Designing a minibinder for PTS lactose/cellobiose transporter subunit IIA

The target, PTS lactose/cellobiose transporter subunit IIA from Coriobacteriales: MDEDEISAVAMKVILNAGDARNCLDEATAKLEAFDFDGVEKALEEADQKILLAHNAQTGMIQRQAAGEKFEYSLLLVHAQDTLMTIDAELHLFKRLVPVFKALKAQN

The starting binder, 72 residues long: NDDNEEIIEMILNIIEEVRRDYEEFIEEIDEIAEDNPDNDDMQRYAEIIKRRAAAVHRSQTSFLLDLARALQ

Here is the predicted structure of the unmutated complex.
Amino acid sequence: MDEDEISAVAMKVILNAGDARNCLDEATAKLEAFDFDGVEKALEEADQKILLAHNAQTGMIQRQAAGEKFEYSLLLVHAQDTLMTIDAELHLFKRLVPVFKALKAQN
Amino acid sequence: NDDNEEIIEMILNIIEEVRRDYEEFIEEIDEIAEDNPDNDDMQRYAEIIKRRAAAVHRSQTSFLLDLARALQ
């Protein structure tokens, strides 16, 4: 895989992860309004964006595991760091939704 | 407050779920690296991913513990 191809994969990961972050910002705004239906809808949209980013990353990792040589790229490292961070935020947010609901019900 | 015991238990369960997911992820990365012992780029990549996953895991656990303590 040449540098241009690696950069295209990295950009696809970054763009889809960024779209997921925008969905998380929307989920936060819905949470501030106690609109839990809106929270879950925004989190579902974030899931779809994260899946697209993961699919791009998984395809590249499988080619490396099959023996294809890839040059080290700072853009690719940044893309994967961005994806991992946003994916972790999404999963934690989803697990905390019941906690937020319980806290709201007590107040 | 008296109602917080159930919410604290929910948070403790989430901590266990996060730990389990983290451990499964590390195992998957380790298997890929072990299956490709002569691929130097793959070995380096696996180490970077694992270090970052560990840092994320520590941050999530610390936040959840602080949240549970605030409710005690």
């Amino acid at each position: 895989m040449d540098e241009d191809e690696i950069s295209a994969v990295a950009m696809k990961v970054i763009l889809n992860a960024g779209d997921a972050r925008n969905c998380l910002d929307e989920a936060t705004a819905k949470l501030e309004a106690f609109d839990f239906d809106g929270v879950e809808k925004a989190l579902e949209e974030a899931d779809q964006k994260i899946l697209l980013a993961h699919n791009a990353q998984t395809g590249m990792i499988q080619r490396q595991a099959a023996g294809e040589k890839f040059e080290y790229s700072l853009l690719l490292v940044h893309a994967q760091d961005t994806l991992m961070t946003i994916d972790a935020e999404l999963h934690l947010f989803k697990r905390l939704v019941p906690v937020f609901k319980a806290l709201k019900a007590q107040n | 407050n008296d109602d917080n015991e159930e919410i604290i238990e929910m948070i403790l369960n989430i901590i266990e779920e996060v730990r389990r997911d983290y451990e499964e992820f590390i195992e998957e990365i380790d298997e890929i690296a072990e299956d490709n012992p002569d691929n130097d780029d793959m070995q380096r990549y696996a180490e970077i991913i694992k270090r970052r996953a560990a840092a994320v895991h520590r941050s999530q656990t610390s936040f959840l513990l602080d949240l549970a303590r605030a409710l005690q």

The site is mostly helical. The binder's first helix runs along the target from Arg95 to Gln106, while its second reaches from the target's Gln64 and loop residue Tyr72 across to Gln80, Asp81, Ala88 and Leu92. Nothing here is measured: structures and binding outcomes are all computed. Each mutant is made from, and compared with, the best design so far, called the template. Residues belong to the binder unless assigned to the target.

1. Problem: Glu9, in the first helix, has no steady contact with the target. Does glycine in place of Glu9 weaken or strengthen the predicted grip? Solution: It strengthens it, and this mutant becomes the template. Gly9 makes no steady contact either, and glycine usually destabilizes a helix, so the gain has no evident explanation.

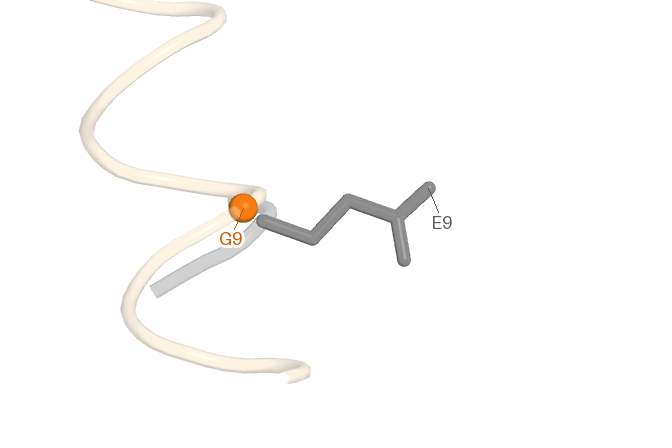
Glycine in place of Glu9, with the old side chain gray and the new orange; target residues, blue in close-ups, are too distant to appear here. These views use one predicted model apiece and draw its polar contacts as dashes; the text counts only contacts that most of the models share.

2. Problem: Arg52, in the second helix, lies against target Asp81 and Met84. Is binding lost with alanine in place of Arg52? Solution: No, it is predicted to be preserved, and the template stays. Ala52 only grazes those residues. Gln60 gains contact with target Leu92 and Leu71 with target Leu103, while Met42 leaves target Gln64. The long, charged side chain appears dispensable, perhaps because contacts elsewhere compensate.

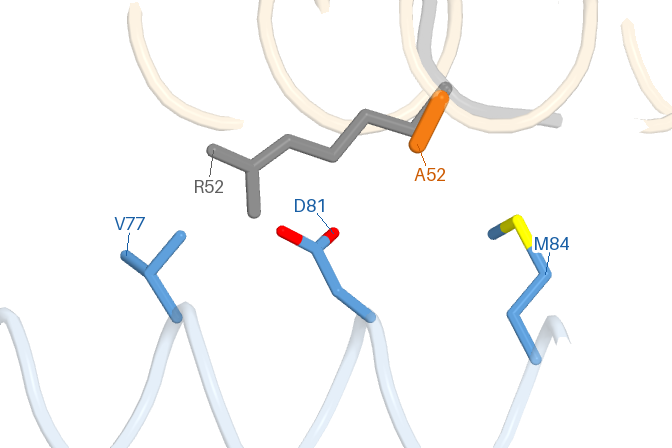
Alanine in place of Arg52, with target Val77, Asp81 and Met84.

3. Problem: Gln60, in the second helix, hydrogen-bonds to the backbone of target Ala88. Is the mutant with lysine in place of Gln60 a stronger binder than the template? Solution: No, it is predicted to be far weaker, and Gln60 stays. No reliable bound arrangement emerges. A neutral amide probably suits this close approach to the target helix, where lysine would have to partly bury a charge.

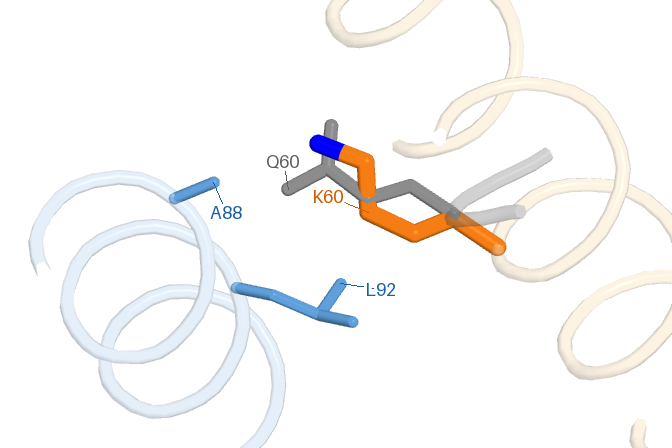
Lysine in place of Gln60, with target Ala88 and Leu92.

4. Problem: In the second helix, Arg44 has no steady target contact and Val56 just brushes target Ala88. Do tyrosine in place of Arg44 and tryptophan in place of Val56 disrupt association? Solution: Yes, predicted association is severely disrupted, and neither is kept. The binder cannot be placed with confidence. Tryptophan may be too large for the space facing the target helix, but the two substitutions are not tested separately.

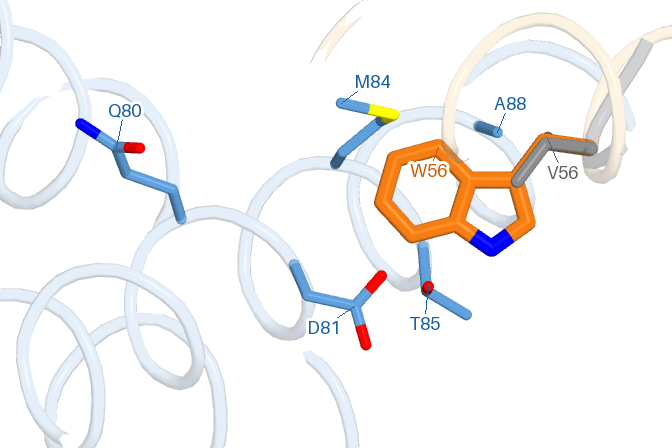
Tryptophan in place of Val56, laid onto the earlier design's pose, with target Gln80, Asp81, Met84, Thr85 and Ala88.

5. Problem: Asp41, near the start of the second helix, lightly touches target Phe70 and Tyr72. What is the verdict on glycine in place of Asp41? Solution: It is beneficial to predicted binding and joins the template. Gly41 only skims target Tyr72, while Tyr45 gains packing against target Gln80. Removing a carboxylate beside the target's aromatic loop may let this end of the helix settle better.

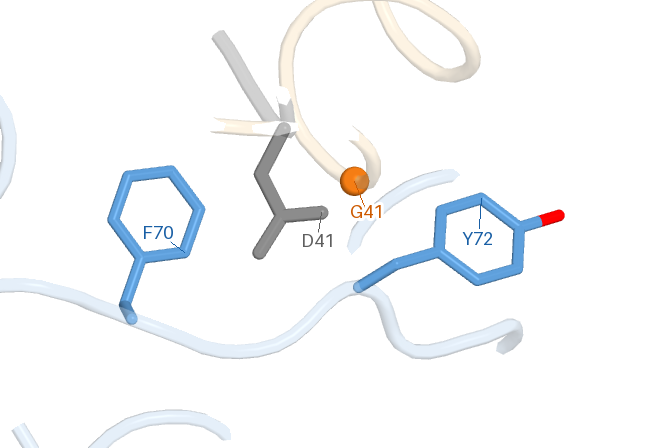
Glycine in place of Asp41, with target Phe70 and Tyr72.

6. Problem: Val18, in the first helix, grazes target Leu92, and Phe63, in the second, grazes target Leu96. Should the mutant with leucine in place of Val18 and valine in place of Phe63 bind worse than the template? Solution: Yes, it is expected to bind worse and is dropped. Leu18 reaches target Arg95, but Val63 has no steady partner. Packing is also lost between Ile14 and target Leu96, and between Glu17 and target Arg95. Shifting bulk between the helices may spoil the fit, though neither substitution can be blamed alone.

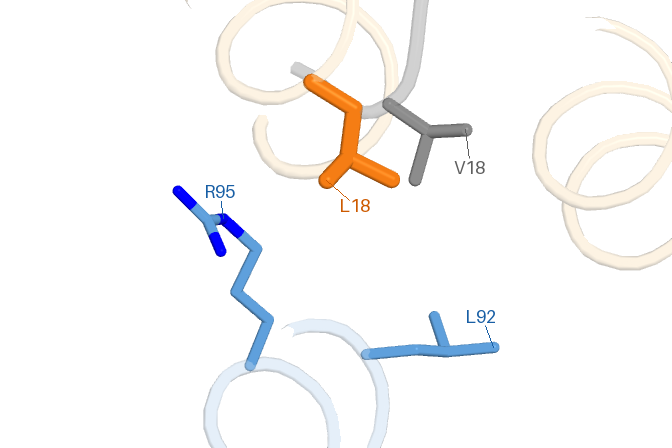
Leucine in place of Val18, with target Leu92 and Arg95.

7. Problem: Met10, in the first helix, rests on target Pro98 and Val99. Does lysine in place of Met10 weaken or strengthen the grip? Solution: It weakens the modelled grip, so Met10 stays. Lys10 keeps contact with target Val99 but loses target Pro98. Its hydrocarbon stem can partly imitate methionine, but its charged tip probably suits this nonpolar patch poorly.

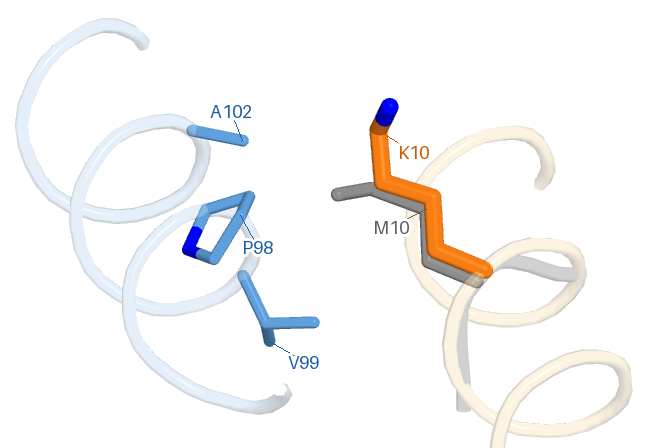
Lysine in place of Met10, with target Pro98, Val99 and Ala102.

8. Problem: Asp21, in the first helix, forms a salt bridge with target Arg95. Is binding lost with asparagine in place of Asp21? Solution: Yes, predicted binding declines, and Asp21 is retained. Asn21 hydrogen-bonds to target His91 instead. Tyr45 gains contact with target Phe70, and Ile14 loses target Leu96. Since asparagine is nearly the same size as aspartate, the missing charge pair is the likeliest cause.

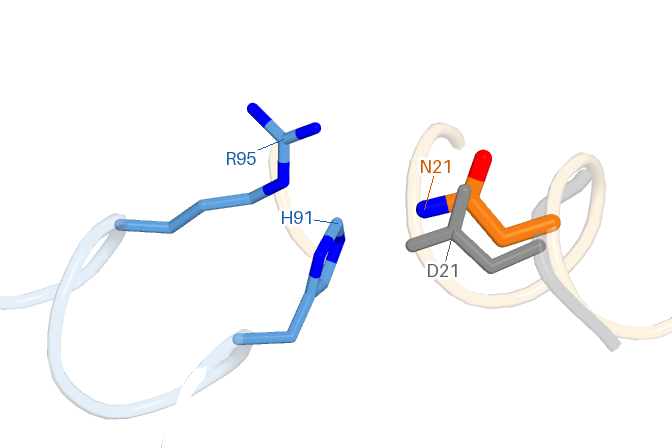
Asparagine in place of Asp21, with target His91 and Arg95.

9. Problem: Ile14, in the first helix, sits against target Arg95 and Leu96. Is the mutant with threonine in place of Ile14 a stronger binder than the template? Solution: No, it is computed to be much weaker and is discarded. It has no dependable bound structure. Threonine keeps the branched shape but is smaller and polar, which suggests that this position needs hydrophobic bulk against the target's leucine and the stem of its arginine.

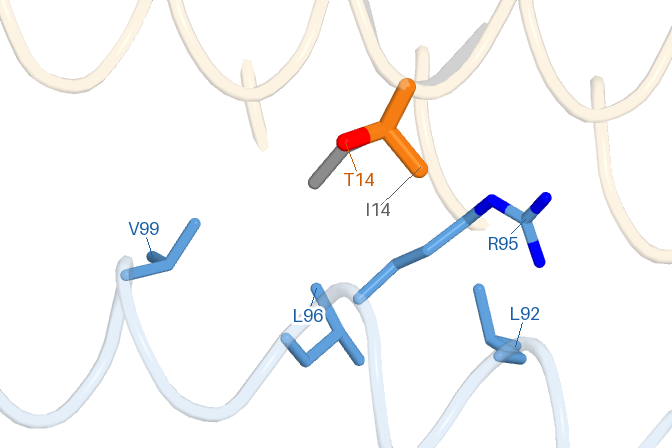
Threonine in place of Ile14, with target Leu92, Arg95, Leu96 and Val99.

10. Problem: In the present template, Arg52 leans on target Asp81. Does valine in place of Arg52 disrupt association? Solution: No, predicted association is essentially unaffected, and the template stays. Val52 and Ile49 both gain contact with target Met84, while Ile14 loses packing with target Leu96 and Glu17 with target Arg95. Together with the alanine mutant, this suggests that position 52 needs neither positive charge nor length.

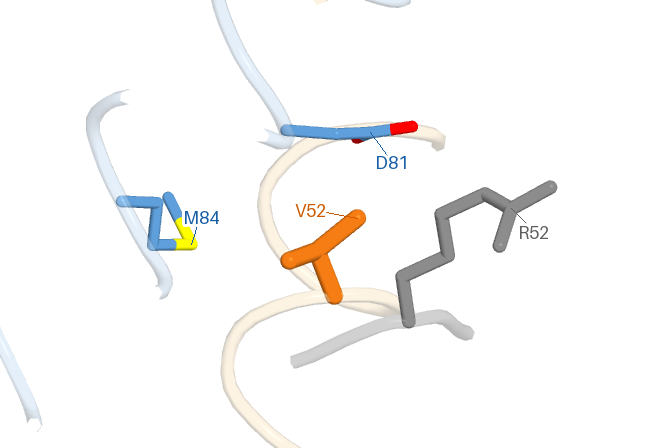
Valine in place of Arg52, with target Asp81 and Met84.

11. Problem: Asp3, in the first helix, touches target Gln106 and makes a backbone hydrogen bond to it. Asp38, in the loop between the helices, brushes target Lys69. What is the verdict on leucine in place of Asp3 with glutamine in place of Asp38? Solution: The pair is detrimental to predicted binding and is not kept. Leu3 still touches target Gln106 but lacks the hydrogen bond, and Gln38 has no steady contact. Ile32 gains target Ile61, while Ile11 loses target Val99. The cost could come from a shifted first helix or from lost attraction to the target lysine.

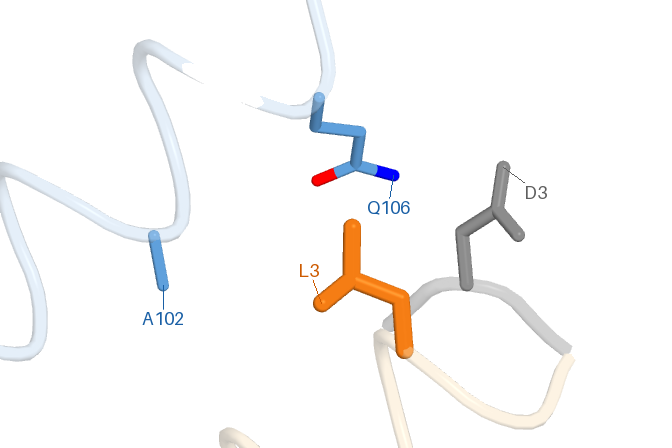
Leucine in place of Asp3, with target Ala102 and Gln106.

12. Problem: Asn39, in the binder's loop, has no lasting target contact. Should the mutant with aspartate in place of Asn39 bind worse than the template? Solution: No, it is expected to bind better and becomes the template. Asp39 hydrogen-bonds to the backbone of target Phe70, and Tyr45 now lies against that same residue. A carboxylate is a good acceptor for a backbone NH, so it plausibly ties the two loops together.

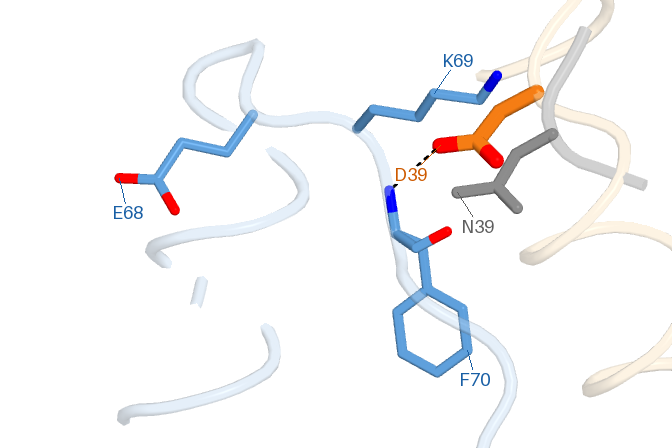
Aspartate in place of Asn39, with target Glu68, Lys69 and Phe70.

13. Problem: Asp39 now bonds to the backbone of target Phe70. Does lysine in place of Asp39 weaken or strengthen the grip? Solution: It weakens the predicted grip, and Asp39 stays. Lys39 finds no steady partner, and Arg44 loses its contact with target Tyr72. The lysine side chain cannot accept a hydrogen bond and may be repelled by target Lys69. Since neutral asparagine also trails aspartate, a negatively charged acceptor seems preferred.

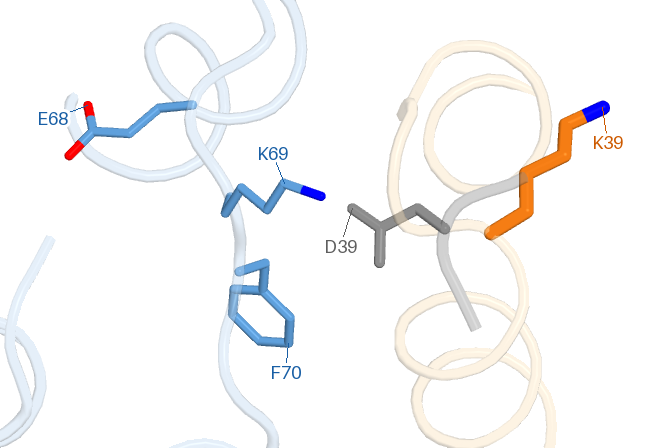
Lysine in place of Asp39, with target Glu68, Lys69 and Phe70.

14. Problem: In the second helix, Met42 contacts target Gln64 and Phe70, while Val56 scarcely reaches target Thr85 and Ala88. Is binding lost with tyrosine in place of Met42 and isoleucine in place of Val56? Solution: No, a gain is predicted, and both enter the template. Tyr42 rests on target Phe70, and Ile56 on target Met84 and Thr85. Tyr45 gains target Tyr72, Ile49 gains target Val77, and Arg52 gains target Met84. Aromatic pairing and one extra carbon at position 56 may tighten the fit along the helix, but their shares cannot be separated.

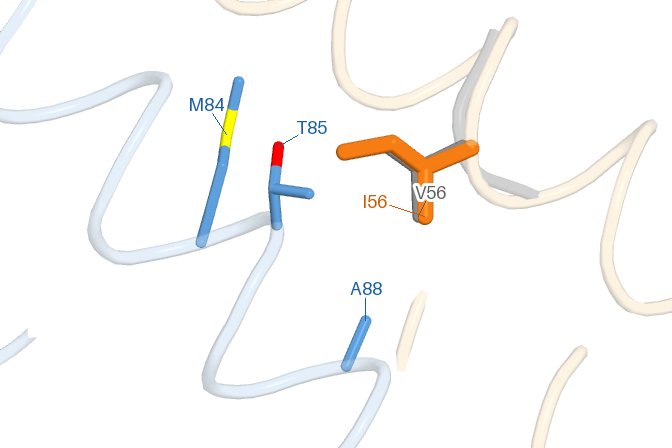
Isoleucine in place of Val56, with target Met84, Thr85 and Ala88.

15. Problem: Arg44 now lies against target Tyr72. Is the mutant with leucine in place of Arg44 a stronger binder than the template? Solution: No, it is predicted to be weaker, so Arg44 remains. Leu44 still meets target Tyr72, but target Phe70 loses its hydrogen bond with Asp39 and its packing with Tyr42 and Tyr45. Arginine may help align this region with the target loop, an effect that its own contact does not reveal.

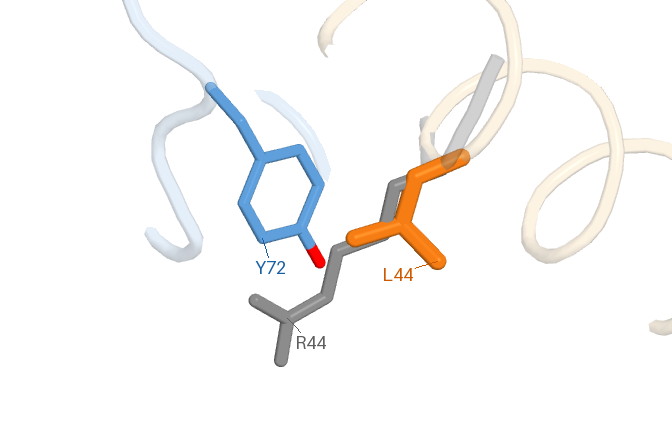
Leucine in place of Arg44, with target Tyr72.

16. Problem: Glu17, in the first helix, lies along target Arg95 and forms a salt bridge with it. Does glutamine in place of Glu17 disrupt association? Solution: No, modelled association is about the same, and the template stays. Gln17 keeps the packing and hydrogen-bonds to target Arg95. A neutral polar partner seems sufficient here, unlike at position 21, where the amide turns to a different target residue.

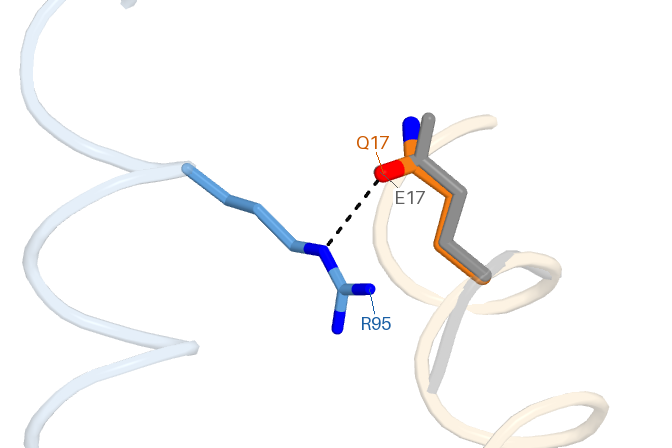
Glutamine in place of Glu17, with target Arg95.

17. Problem: Ile49, in the second helix, nestles against target Val77, Gln80 and Met84. What is the verdict on glutamine in place of Ile49? Solution: It is highly detrimental to predicted binding and is discarded. Gln49 retains only a glancing contact with target Met84. Although Ile56 gains target Ala88, the contacts of Asp39, Tyr42 and Tyr45 with target Phe70 are lost. A polar amide probably fits this largely nonpolar patch badly, and the disturbance appears to spread to the loop.

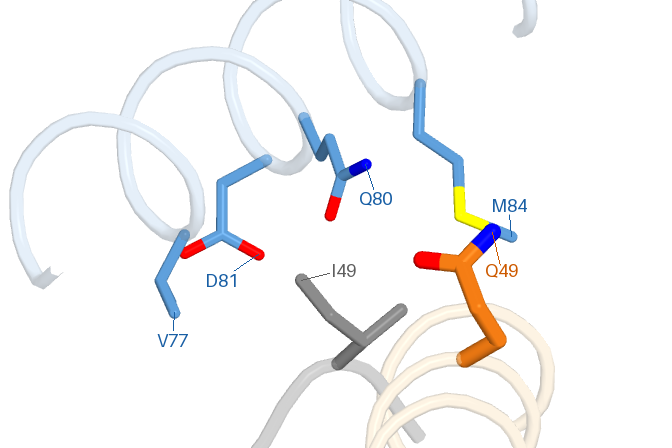
Glutamine in place of Ile49, with target Val77, Gln80, Asp81 and Met84.

18. Problem: Asp3 makes a backbone hydrogen bond to target Gln106. Should the mutant with glycine in place of Asp3 bind worse than the template? Solution: No, it is expected to bind about equally, and the template is unchanged. Gly3 makes the same bond, so the aspartate side chain seems unnecessary. The earlier mutant containing Leu3 lacks this bond, though its second substitution clouds the comparison.

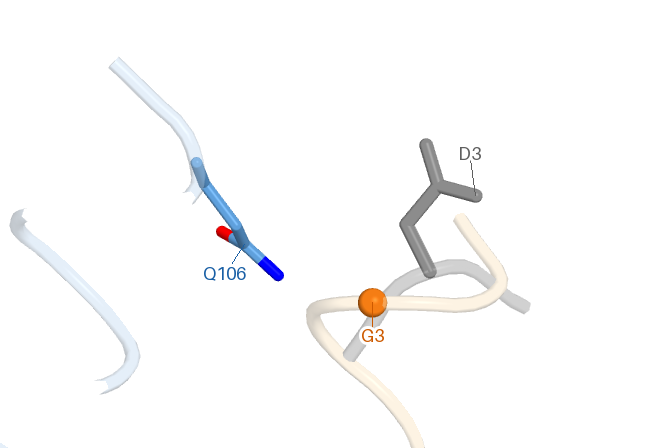
Glycine in place of Asp3, with target Gln106.

19. Problem: In the second helix, Phe63 rests on target Leu92, and Leu67 skims target Leu96. Do leucine in place of Phe63 and methionine in place of Leu67 weaken or strengthen the grip? Solution: They weaken the computed grip, and neither is kept. Met67 settles against target Leu96, but Ile14 loses that contact, and Leu63 hardly reaches target Leu92. Both mutants that shrink Phe63 fare worse, hinting that its ring matters, although neither isolates it.

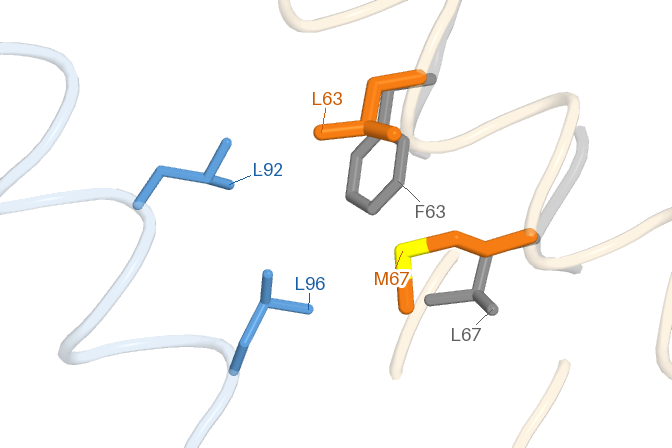
Leucine in place of Phe63 and methionine in place of Leu67, with target Leu92 and Leu96.

The best design overall is mutant 14, which is predicted to bind far better than the starting binder and has a confidently modelled interface. It carries glycine in place of both Glu9 and Asp41, aspartate in place of Asn39, tyrosine in place of Met42 and isoleucine in place of Val56.

Its sequence: NDDNEEIIGMILNIIEEVRRDYEEFIEEIDEIAEDNPDDDGYQRYAEIIKRRAAAIHRSQTSFLLDLARALQ

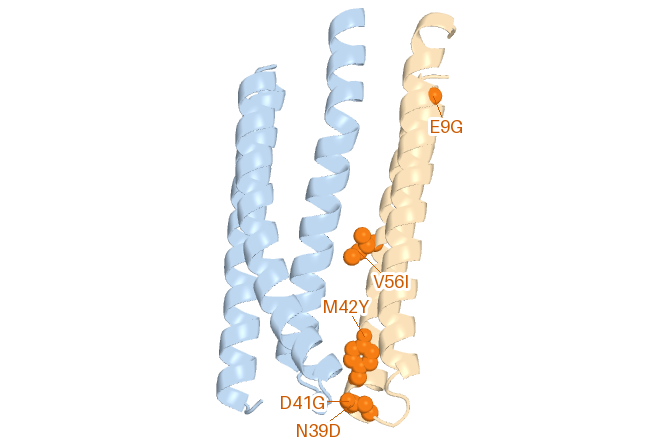
The final complex, with the target pale blue, the binder pale orange and the side chains that differ from the start as orange spheres.

For this target, the predictions favor a hydrophobic face spanning both binder helices: Ile14 against target Arg95 and Leu96, Ile49 against target Val77 and Met84, and Met10 against target Pro98 and Val99. Tyr42, Ile56 and Phe63 extend that face, though their support comes only from paired substitutions.

Around it, they favor specific polar partners: aspartate at 21 for target Arg95, aspartate at 39 for the backbone of target Phe70, and glutamine at 60 for the backbone of target Ala88. Beside the target's aromatic loop, where Tyr45 packs, they prefer glycine at 41 and arginine at 44. Glycine at 9 also helps, for no clear reason, while the charges at 3, 17 and 52 each appear optional.

The predictions argue most strongly against polar residues at 14 or 49 and lysine at 60, and also against lysine at 10 or 39, asparagine at 21 and leucine at 44. More tentatively, they discourage shrinking Phe63 or putting anything as bulky as tryptophan at 56.